# Changing a minibinder against a DUF4242 domain-containing protein

Target, a DUF4242 domain-containing protein: MQTFVIRRRSAWASGQELEQAAARSRRIGDEEMADQVRWIRSYVLAEPDGRLGTLCVYQASDPAALQDHAHRVGMPANEIVPVTQTVVIRDDP

Starting binder: NNYPYTPEQARRYLAVMTRYFRDYKAEGMTEQKRQYMLDEFASMKAEFKYTPEQLAAIEAMEREARS

A model of the two together, with the target as the first chain:
Amino acid sequence: MQTFVIRRRSAWASGQELEQAAARSRRIGDEEMADQVRWIRSYVLAEPDGRLGTLCVYQASDPAALQDHAHRVGMPANEIVPVTQTVVIRDDP
Amino acid sequence: NNYPYTPEQARRYLAVMTRYFRDYKAEGMTEQKRQYMLDEFASMKAEFKYTPEQLAAIEAMEREARS
């Protein structure tokens, strides 16, 4: 599996909406697509328009699996970028 | 253009997005769904190297989405 970053811009109006999408994302990834996608982490971002977005890190078999996962969850995946190298200075807080 | 994905990855991505478009049409095509699909079709042509047949399939879906 290869590592990808997904930028989901301004996708949620509220933290509650995002939490519901995150629960679906975890369930679908773990229960329906475990051999295709593996959610690693996300950073929740304050967007300039006052909405929430994310920067998500996934392992996946290919970018098609990430679009399939996002479709099942009901969230955007317009900006899927393959990761070529990871540099770790410190662990996440 | 320098394409980061293999032809096989391109083919699978097109297959998934074709199903995605079909599902959106069956659910009811809202303006938000239509714009998402159009943005994706444009991005696909920039990010993947497609054969002329595959490009024609993408462009046919674009025409349908705009109609």

All structures and binding effects described here are computed predictions, not measurements.

## Q9S

Q: Binder Q9 grazes target Q2, D62 and P63. With the starting binder as the reference, what does serine do here?

A: It is predicted to diminish binding sharply. S9 still brushes target D62 and P63, but binder Y5 leaves P63, while binder Y3 settles against target F4 and P63. The shorter side chain may let the neighbouring binder loop rearrange unfavourably.

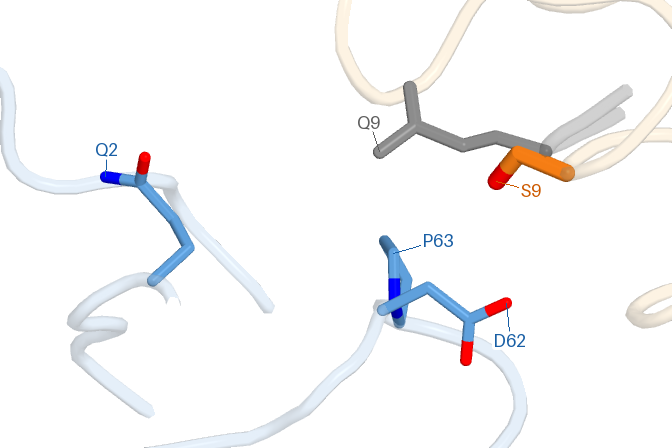
Q9S beside target Q2, D62 and P63, with the old side chain gray, the new one orange and target residues blue. These views use one predicted model apiece and draw its polar contacts as dashes; the text goes by what most predictions agree on, which may be fewer bonds.

## Y5K

Q: Binder loop residue Y5 rests on target P63 and P82. What happens with lysine?

A: Predicted affinity is much lower. K5 finds no lasting contact, and binder E40 loses its hydrogen bond to target N78. Binder Y3 moves onto target F4, P63 and P82, but apparently cannot replace the ring's fit against the prolines.

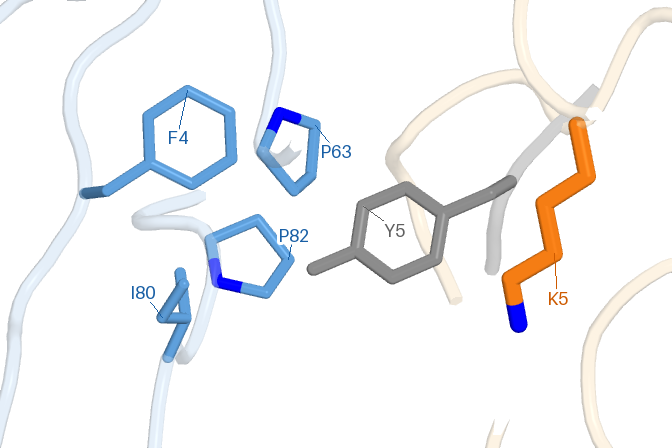
Y5K with target F4, P63, I80 and P82.

## Q9E+S43K

Q: Binder Q9 skims target Q2, D62 and P63, while binder S43 has no regular partner. How does changing both fare?

A: The pair is predicted to boost binding, and this mutant becomes the reference. E9 lies against target D62, and K43 grazes target A77, N78 and I80. Binder Y5 leaves target P82, and binder E40 loses its hydrogen bond to target N78. These contacts do not explain the gain, and neither change can be credited alone.

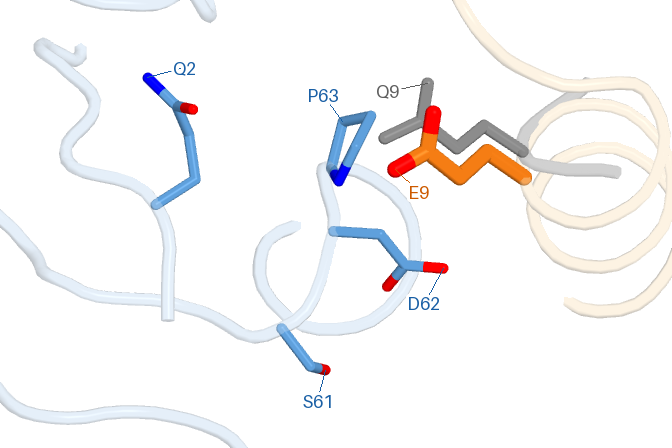
Q9E with target Q2, S61, D62 and P63.

## E40L

Q: In the binder's second helix, E40 hydrogen-bonds to target Q67 and leans on N78. What does leucine do?

A: It lowers predicted affinity. L40 still meets target N78, and new contacts join binder Y5 to target P82 and binder D39 to target N78. Leucine cannot hydrogen-bond to target Q67, which probably outweighs those gains.

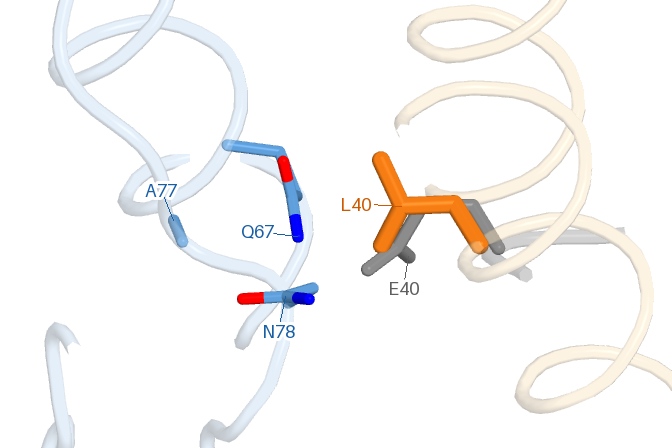
E40L with target Q67, A77 and N78.

## Y13E

Q: In the binder's first helix, Y13 covers target P63, A64 and Q67 and hydrogen-bonds to Q67. What if it becomes glutamate?

A: Predicted affinity falls steeply. The mutant cannot be placed reliably on the target, so its contacts are unknown. A charge probably suits the nonpolar proline and alanine far less than a ring does.

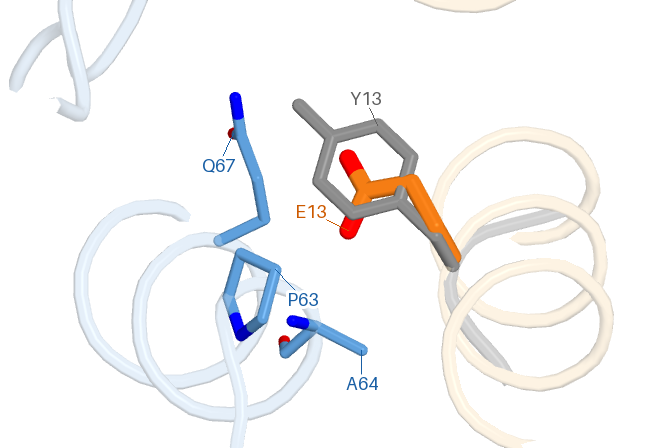
Y13E, overlaid on the reference pose, with target P63, A64 and Q67.

## D23S

Q: Binder D23 sits against target H71 and hydrogen-bonds to it. How does serine compare?

A: The change is predicted to diminish binding. S23 only brushes the histidine and is probably too short to keep the bond.

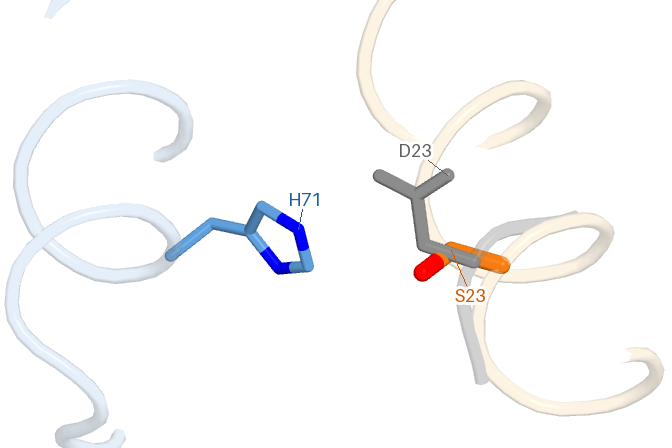
D23S with target H71.

## Y36H

Q: In the binder's second helix, Y36 rests on target P76 and N78 and hydrogen-bonds to target Q67 and the A77 backbone. What does histidine do?

A: Predicted affinity is lower. H36 holds no lasting contact, and binder Y24 slips off target H71. The smaller ring likely cannot bridge the target's helix and loop.

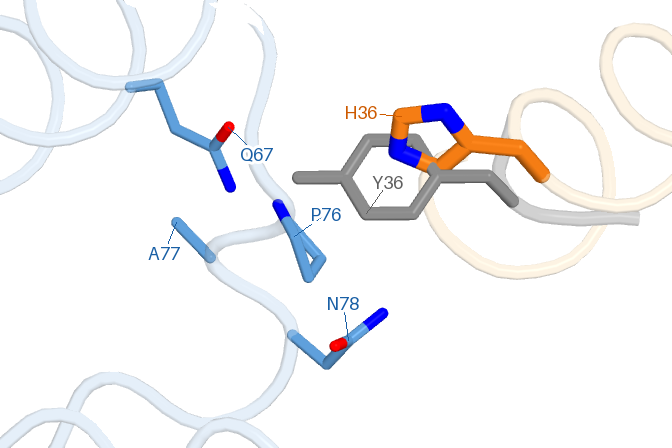
Y36H with target Q67, P76, A77 and N78.

## K43Y

Q: Binder K43 lightly touches target A77, N78 and I80. What happens with tyrosine?

A: Tyrosine is predicted to diminish binding. Y43 merely skims target I80, suggesting that a bulky ring finds no snug place at this edge.

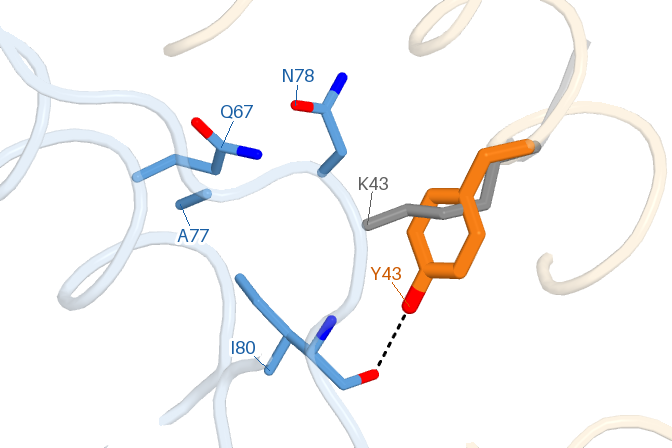
K43Y with target Q67, A77, N78 and I80.

## E40Q

Q: Binder E40 hydrogen-bonds to target Q67 and lies against N78. How does glutamine compare?

A: Predicted affinity is higher, and the change joins the reference. Q40 keeps the bond to target Q67 and adds bonds to the backbone of A77 and N78. Binder Y36 gains packing against target A77, though binder Y24 leaves target H71. Unlike a carboxylate, an amide can donate hydrogen bonds to backbone carbonyls, which likely explains the gain.

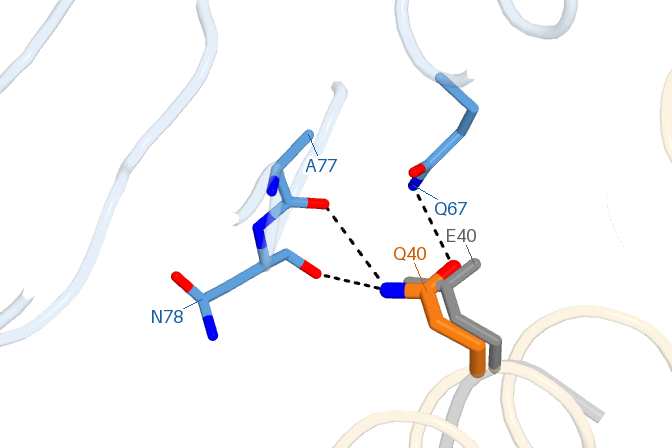
E40Q with target Q67, A77 and N78.

## Y5V

Q: Binder Y5 now rests on target P63. What does valine do in its place?

A: A large drop in affinity is predicted. V5 makes no stable contact, binder F48 leaves target P63, and binder Q40 loses its bonds to the target backbone. Binder Y3 reaches target F4 and P63, and binder K43 bonds to the target N78 backbone. Together with Y5K, this suggests that the site needs a broad ring.

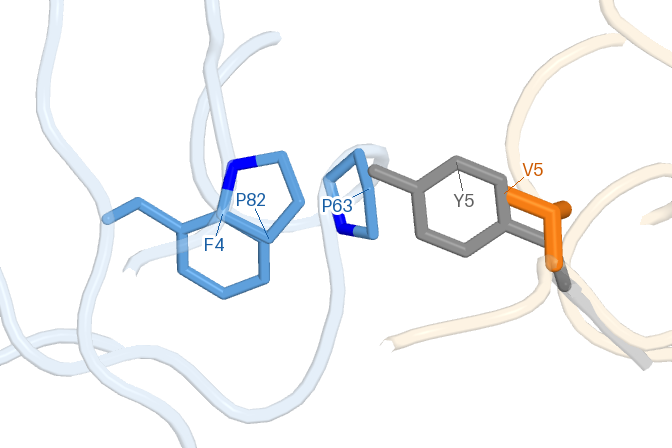
Y5V with target F4, P63 and P82.

## K43D

Q: Binder K43 now grazes target N78 and E79. What does reversing its charge do?

A: Predicted affinity is about the same, so lysine stays. D43 brushes target N78, and binder Q40 loses its bond to the target A77 backbone. The sign of the charge seems unimportant here.

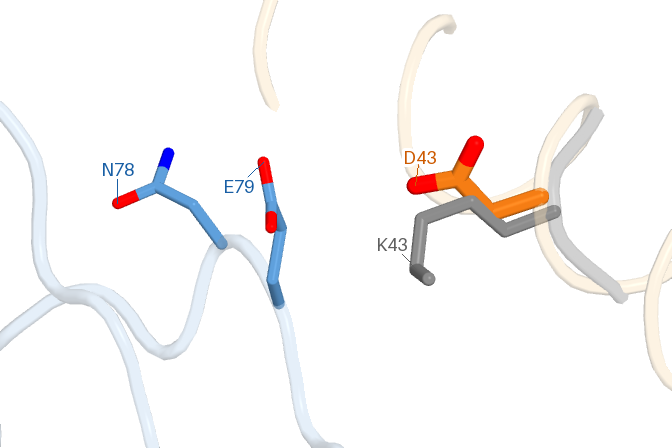
K43D with target N78 and E79.

## Y3H

Q: Binder loop residue Y3 touches target Q2 and hydrogen-bonds to it. How does histidine fare?

A: Predicted binding hardly moves, and the reference stands. H3 has no persistent partner, suggesting that the contact with target Q2 adds little.

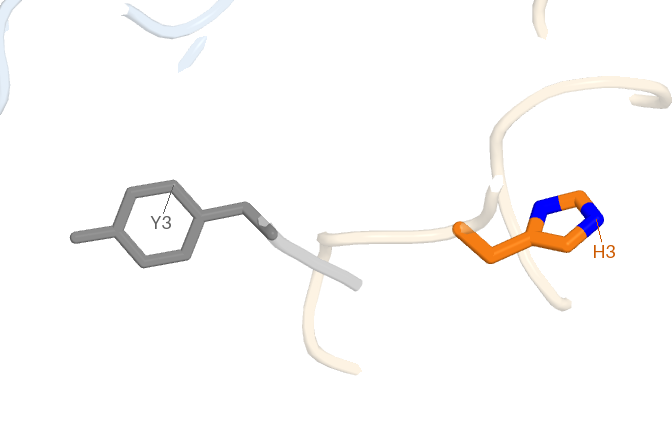
Y3H, with the reference overlaid on the mutant's pose and no target residue near enough to draw.

## Y20I

Q: In the binder's first helix, Y20 leans on target H71. What happens with isoleucine?

A: It is predicted to boost binding, making this mutant the reference. I20 contacts both target Q67 and H71, and binder Y24 returns to H71. The compact, branched side chain may fit the target helix more closely while leaving room for its neighbour.

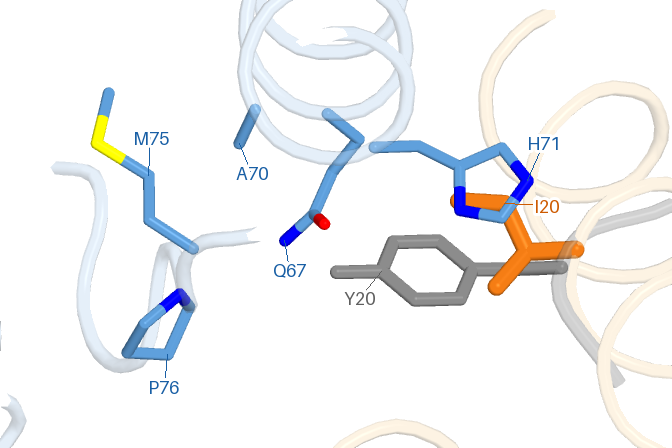
Y20I with target Q67, A70, H71, M75 and P76.

## Y3N+P4L

Q: Binder Y3 now lies against target P82, while binder P4 has no consistent contact. What does changing both do?

A: Predicted affinity is essentially unchanged, and neither change is kept. N3 loses the contact, while L4 skims target P82. This end of the loop appears tolerant.

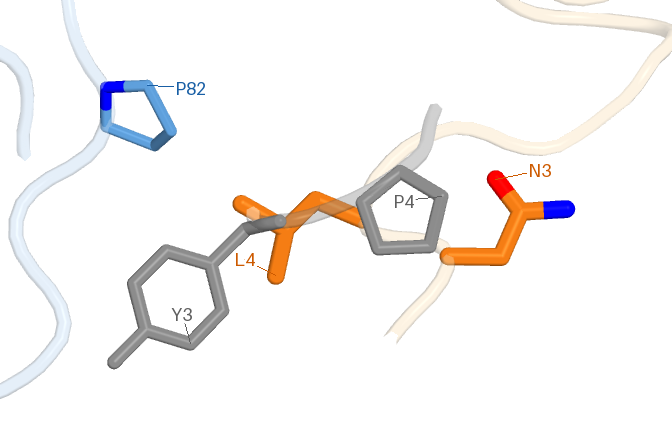
Y3N+P4L near target P82, with the reference overlaid on the mutant's pose.

## S67Q

Q: Binder S67, at the C-terminus, has no lasting contact with the target. What does glutamine do?

A: Binding is predicted to stay level, so serine remains. The glutamine finds no steady partner either, probably because it lies outside the interface.

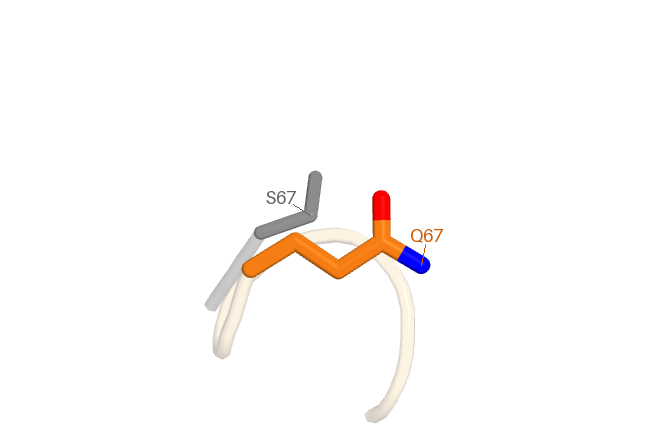
Binder S67Q, with no target residue near enough to draw.

## Y13A

Q: Binder Y13 still covers target P63, A64 and Q67 and hydrogen-bonds to Q67. How does alanine compare?

A: Predicted affinity is far lower. A13 only grazes target A64, and binder E9 sits close to the like charge of target D62. The bond to the target N78 backbone passes from binder Q40 to K43. As with Y13E, losing tyrosine's broad packing and hydrogen bond is the likely cause.

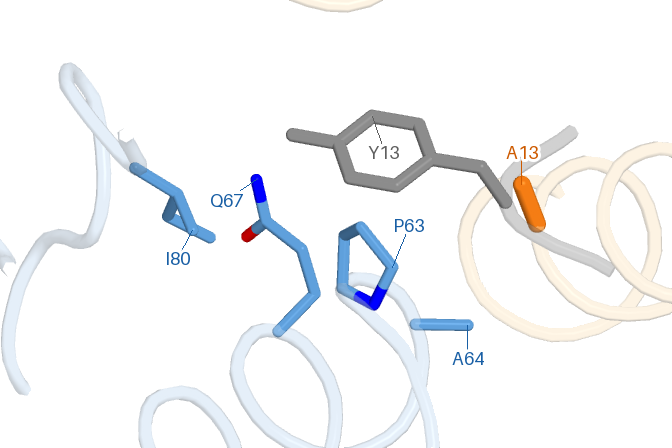
Y13A with target P63, A64, Q67 and I80.

## What this target wants from a binder

The best design carries Q9E+Y20I+E40Q+S43K, and its predicted affinity is much higher than the starting binder's.

Final sequence: NNYPYTPEEARRYLAVMTRIFRDYKAEGMTEQKRQYMLDQFAKMKAEFKYTPEQLAAIEAMEREARS

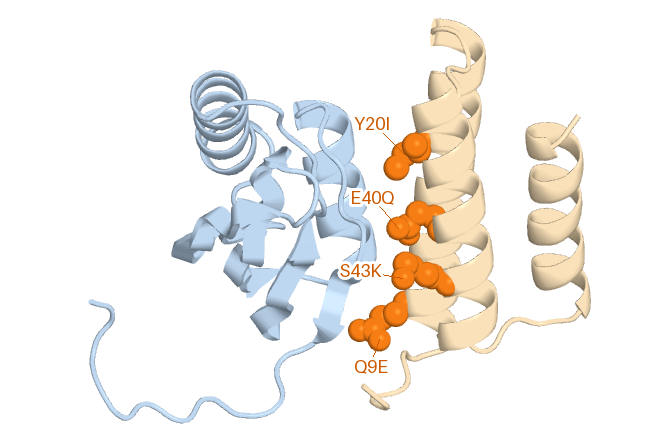
The final complex, with the target pale blue, the binder pale orange and the changed side chains as orange spheres.

The predictions favour a binder that covers the target helix from P63 to H71 and hydrogen-bonds to the target loop at A77 and N78. Tyrosines at binder positions 5, 13 and 36 appear to carry the interface, respectively meeting target P63 and P82, covering the start of the helix, and linking target Q67 to the loop. Binder position 40 does best with an amide. Around target H71, the preference is for a compact hydrophobe such as isoleucine at binder position 20 and a hydrogen-bonding aspartate at 23.

Binder R12 and R19 form modelled salt bridges with target D62 and D68, though no mutant tests them. Binder E9 and K43 are favoured as a pair, while positions 3, 4 and 67 tolerate the changes tried.

In the binder, the predictions argue against replacing Y5, Y13 or Y36, shortening 9 or 23 to serine, making 40 nonpolar, or putting a bulky ring at 43.